# Nanobody substitutions against a GCN5-related N-acetyltransferase

The target, a GCN5-related N-acetyltransferase from Dethiosulfovibrio: MFKNLKDVSEETRLKLLRWRNSPSVASKMLNSKEITLEEHLFWVRRVVQDVTKNILVAFYDDIPVGIISFRGIDIENQHAEWGFYIGEDKYRGRGLGSFMLREIIRIGFCEFKLRRLYTSVLSTNEKAIAMYVRYGFRIEGCWREHLFRDGKPVDIYWMGMLNTEKRADLS

The starting nanobody, numbered sequentially along its chain: EVQLQASGGGLVQAGGSLRLSCAASRSISKLFSLGWYRQAPGKQRELVASIVLKDYPDYPDSVKGRFAISRDNAENTVYLQMNSLKPEDTAVYYCNTLTPRLEEFWGQGTQVTVSS

Every structure and binding outcome here is a computational prediction, not a measurement.

## D58N

Problem: Would D58N help or hurt the predicted interaction with the target?

Solution: Neither, really, so the starting design remains the parent. In CDR2, asparagine still touches target G95 but loses aspartate's hydrogen bond to S98. A like-charge encounter between binder K64 and target R167 also disappears, perhaps offsetting that loss.

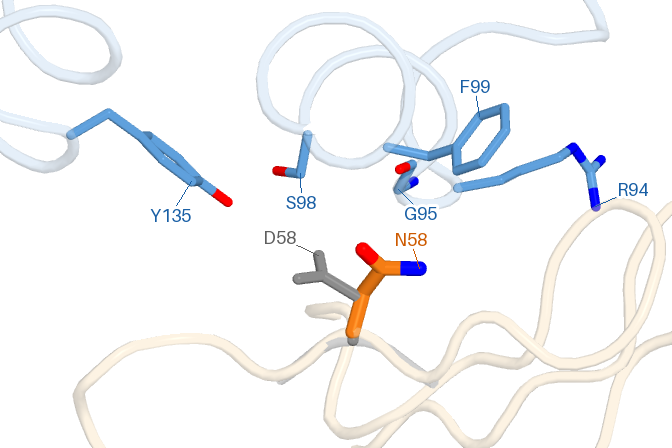
D58N near target G95 and S98, with the old side chain gray, the new one orange and target residues blue. Dashes in these pictures mark polar contacts in a single prediction; the text follows the consensus of the predictions, so the two can differ.

## F32I

Problem: What is the expected effect of F32I on binding?

Solution: It is expected to diminish binding greatly. The parent's CDR1 phenylalanine nestles against target Y60, V65, Y91 and L96, whereas the mutant finds no reliable placement. Isoleucine probably cannot fill this hydrophobic patch as a broad ring does.

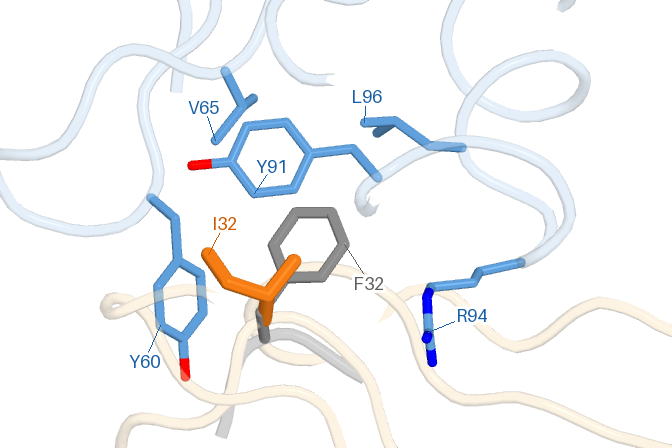
F32I among target Y60, V65, Y91 and L96.

## S50H

Problem: Does predicted binding survive S50H intact?

Solution: No, it weakens sharply, and the modelled complex becomes uncertain. In CDR2, S50 hydrogen-bonds to the backbone of target R94. So close an approach likely leaves no room for a histidine ring.

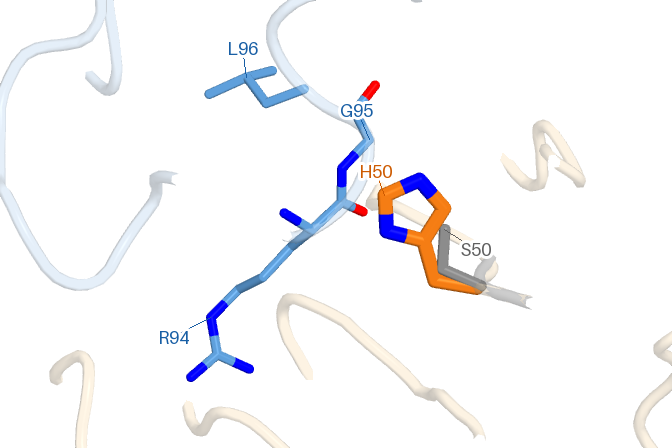
S50H, overlaid on the parent's pose, near target R94, G95 and L96.

## S33R

Problem: With S33R, would you predict a stronger or weaker binder?

Solution: Much weaker, with no dependable docking arrangement. S33 in CDR1 touches target R94 and hydrogen-bonds to it. Arginine would bring bulk and a like charge to that spot, and either could be responsible.

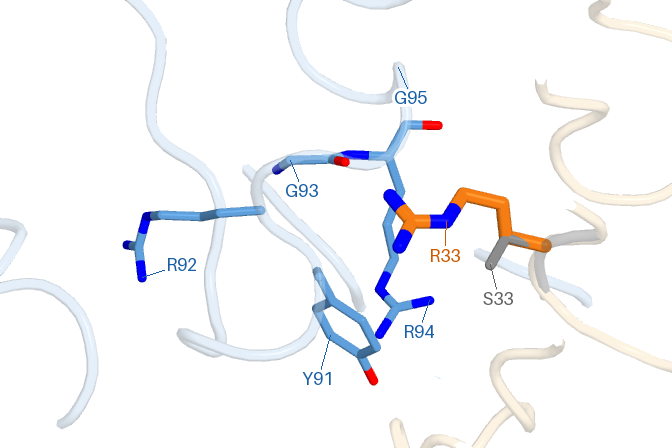
S33R, overlaid on the parent's pose, near target Y91 and R94.

## Y56F

Problem: Good or bad for predicted binding: Y56F?

Solution: Good, and this mutant becomes the parent. The CDR2 ring still lies against target S98, F99 and R102, losing only the hydroxyl's hydrogen bond to R102. That bond may not repay the cost of drawing a polar group out of water.

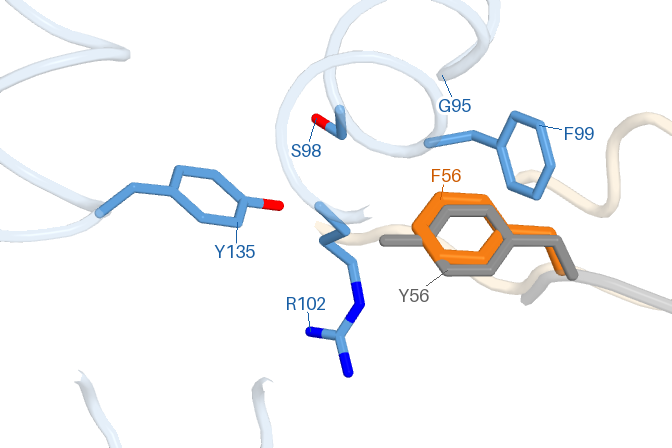
Y56F beside target S98, F99 and R102.

## L53V

Problem: Would L53V help or hurt the modelled interaction?

Solution: Hurt, so the Y56F design stays the parent. L53 in CDR2 reaches target Y60, L96 and F99. The shorter valine keeps Y60 and F99 but misses L96, which probably loosens the hydrophobic packing.

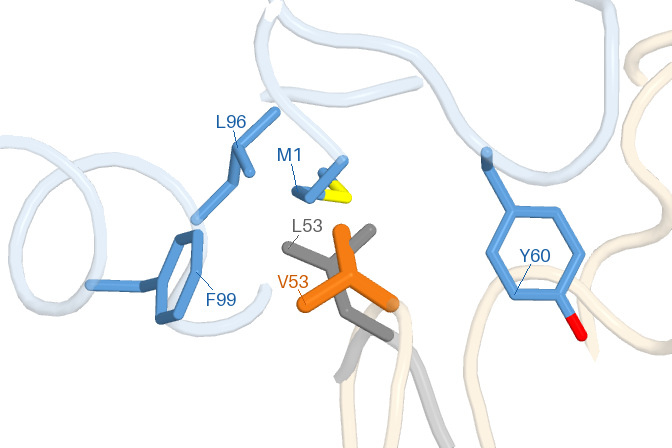
L53V facing target Y60, L96 and F99.

## N96S

Problem: How is N96S expected to affect binding?

Solution: It is expected to diminish binding severely, leaving the complex poorly defined. Binder N96, in CDR3, hydrogen-bonds to target R94. Serine is also polar, but may be too short to stand in for the amide.

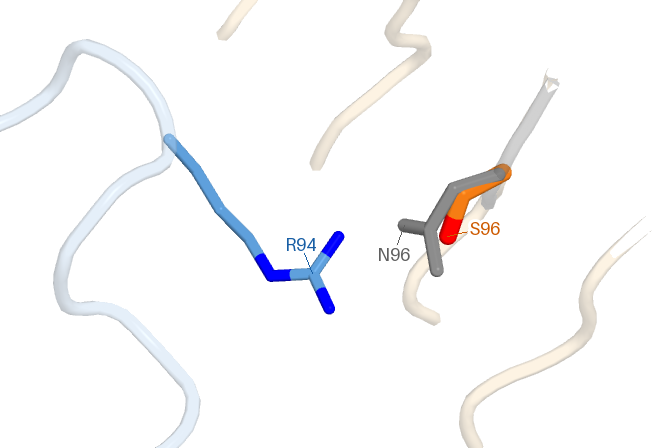
N96S near target R94.

## L98G

Problem: Does modelled binding come through L98G intact?

Solution: No, it weakens drastically, and no trustworthy fit emerges. Binder L98, in CDR3, rests against target K90, Y91 and R94. Glycine removes that whole side chain and may also make the loop more flexible.

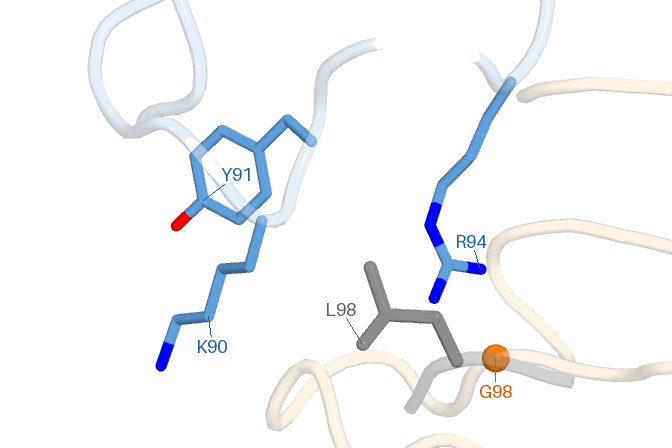
L98G beside target K90, Y91 and R94.

## L98I

Problem: Would you expect L98I to give a stronger or weaker binder?

Solution: Far weaker, again without a convincing complex. Isoleucine matches leucine in size and hydrophobicity but branches nearer the backbone. The site formed by target K90, Y91 and R94 therefore seems sensitive to shape.

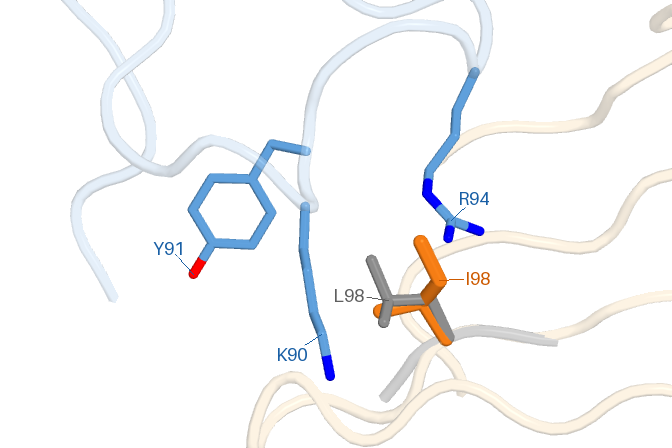
L98I, overlaid on the parent's pose, beside target K90, Y91 and R94.

## L98F

Problem: Is L98F good or bad for predicted binding?

Solution: Very bad, and the nanobody's placement is uncertain. Phenylalanine offers more hydrophobic surface, but its rigid ring may not fit where leucine meets target K90, Y91 and R94.

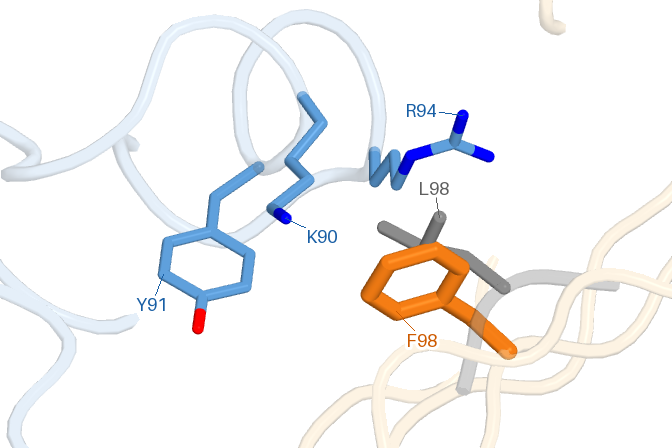
L98F beside target K90, Y91 and R94.

## N96P

Problem: Would N96P help or hurt the predicted interaction?

Solution: Hurt, badly, with no well-defined complex. Proline cannot replace asparagine's hydrogen bond to target R94, and it may distort the base of CDR3. Together with N96S, this suggests that the amide matters.

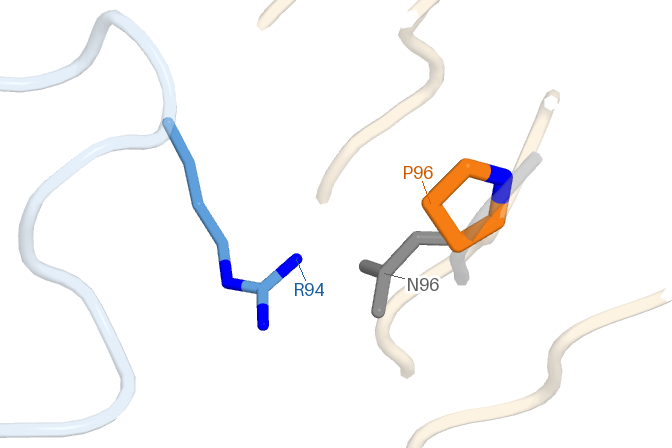
N96P near target R94.

## L102I

Problem: What effect on binding is expected from L102I?

Solution: Essentially none, and the parent is retained. Both side chains at this CDR3 position touch target E88, K90 and Y91. The backbone hydrogen bond to K90 is lost, while binder E104 gains a salt bridge to that lysine, possibly compensating.

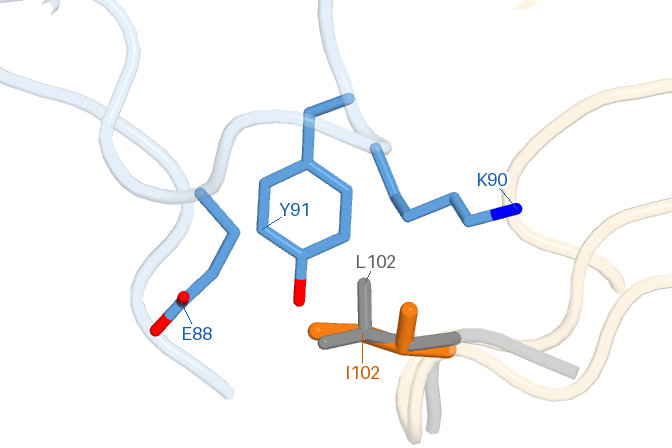
L102I against target E88, K90 and Y91.

## F32L

Problem: Does predicted binding survive F32L intact?

Solution: No, it weakens. In the current parent, F32 touches target Y60, V65, Y91, R94 and L96; leucine keeps only Y60 and Y91. Binder S33 also loses its hydrogen bond to target R94, and binder V52 shifts from target L96 to R94. As with F32I, an aliphatic side chain seems a poor replacement for the ring, though the predicted loss is milder here.

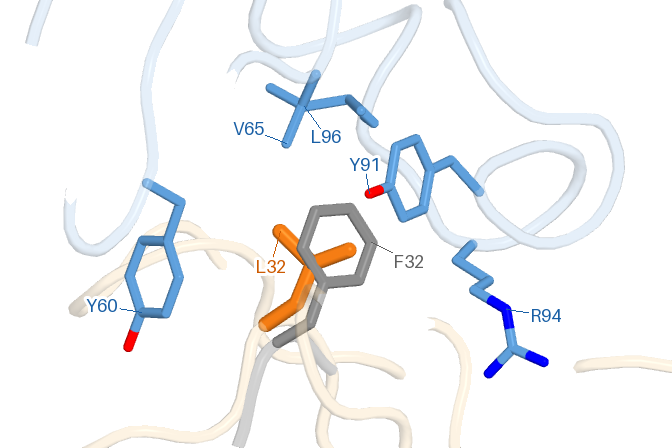
F32L among target Y60, V65, Y91, R94 and L96.

## S33D

Problem: If S33D were made, would you predict a stronger or weaker binder?

Solution: Much weaker, with no credible docking. Aspartate might seem a natural partner for target R94, to which serine hydrogen-bonds. Yet both charges fare poorly here, suggesting that the position needs a small, neutral side chain.

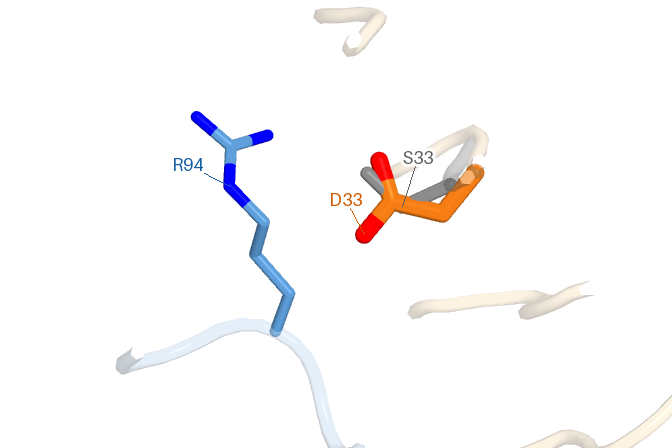
S33D, overlaid on the parent's pose, near target R94.

## D58Y

Problem: Good or bad for modelled binding: D58Y?

Solution: Very good, and the mutant, now carrying Y56F and D58Y, becomes the parent. Tyrosine lies against target G95 and S98, replacing the hydrogen bond to S98 with packing. Binder D61, in the framework, gains a salt bridge to target R134.

Elsewhere, binder V52 moves from target L96 to R94, binder F32 loses contact with target Y60, and binder S33 stops packing against R94 but keeps its hydrogen bond. Since removing the charge with D58N changed little, the ring's broader surface and the new salt bridge are likelier explanations.

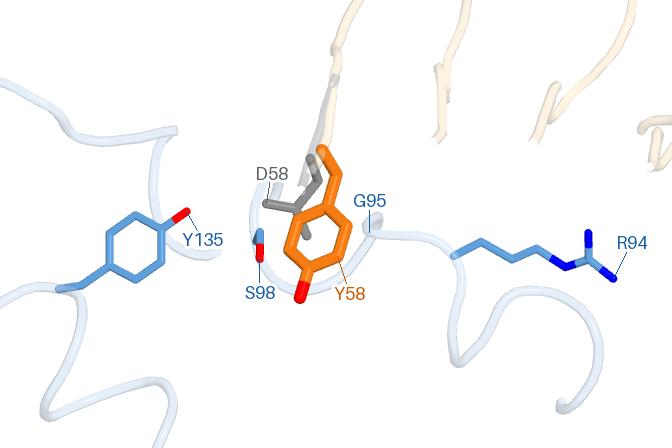
D58Y beside target G95 and S98.

## L98F with Y56F and D58Y

Problem: Would L98F help or hurt the new parent's predicted interaction?

Solution: Hurt, severely, and the complex is again unreliable. Leucine still meets target K90, Y91 and R94 in this parent, and D58Y apparently makes no extra room there for a ring.

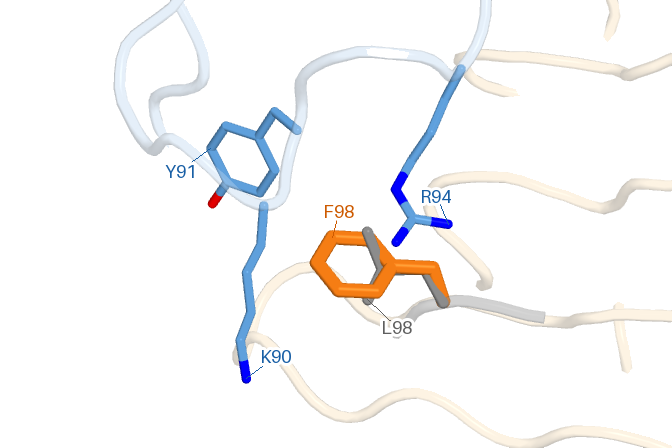
L98F in the Y56F/D58Y parent, beside target K90, Y91 and R94.

## L98G with Y56F and D58Y

Problem: What is the expected effect of L98G on this parent's binding?

Solution: It is expected to diminish binding greatly, leaving no clear fit. The improved CDR2 seems unable to make up for losing leucine's contacts with target K90, Y91 and R94.

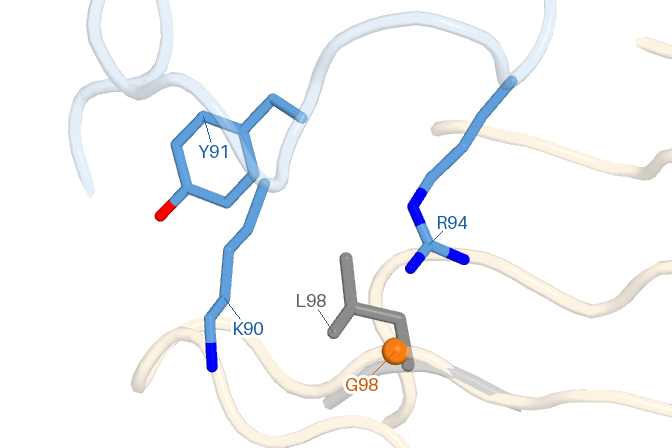
L98G in the Y56F/D58Y parent, beside target K90, Y91 and R94.

## E104L

Problem: Does predicted binding come through E104L intact?

Solution: No, it weakens sharply, and the nanobody cannot be placed reliably. E104 in CDR3 forms a salt bridge with target R94. Leucine cannot, and probably leaves that enclosed positive charge without a counter-charge.

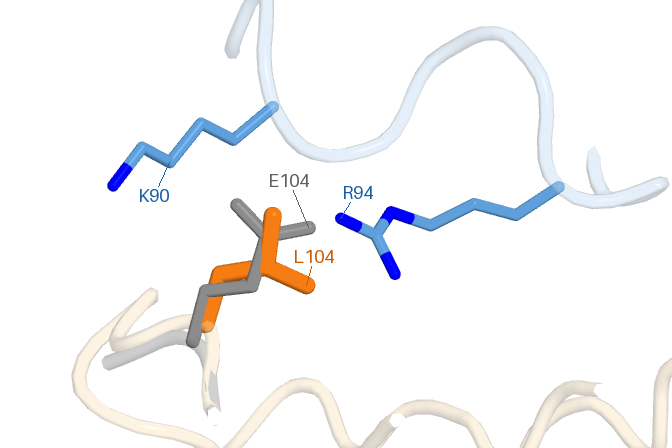
E104L, overlaid on the parent's pose, near target K90 and R94.

## What this target wants from a binder

The best design carries Y56F and D58Y. It is predicted to bind far better than the starting nanobody, although its modelled interface is only moderately certain.

Its sequence: EVQLQASGGGLVQAGGSLRLSCAASRSISKLFSLGWYRQAPGKQRELVASIVLKDFPYYPDSVKGRFAISRDNAENTVYLQMNSLKPEDTAVYYCNTLTPRLEEFWGQGTQVTVSS

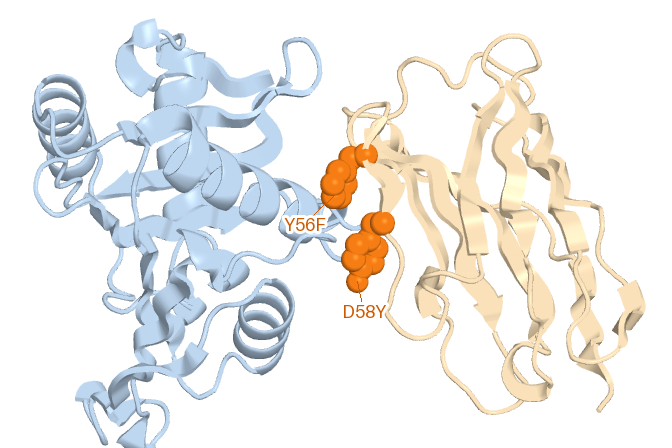
The final complex, with the target pale blue, the binder pale orange and the side chains that differ from the start as orange spheres.

Above all, the predictions favor a close-fitting set of polar partners for target R94. Binder S33 and N96 hydrogen-bond to it, S50 bonds to its backbone, and E104 supplies the opposite charge. Every substitution tried at these positions brings a large predicted loss.

They also favor particular hydrophobic shapes: phenylalanine at binder position 32 against target V65, Y91 and L96, leucine at 53 against Y60, L96 and F99, and leucine at 98 against K90, Y91 and R94. Binder position 102 is more forgiving, accepting leucine or isoleucine.

The predicted gains come from aromatic rings in CDR2, with phenylalanine at 56 against target S98, F99 and R102, and tyrosine at 58 against G95 and S98. Each gives up a hydrogen bond and still comes out ahead.

The changes to avoid, on these predictions, are adding bulk or charge at the two serines, replacing the binder's N96 amide or E104 charge, removing the ring at 32, shortening L53 and reshaping L98, even with its isomer.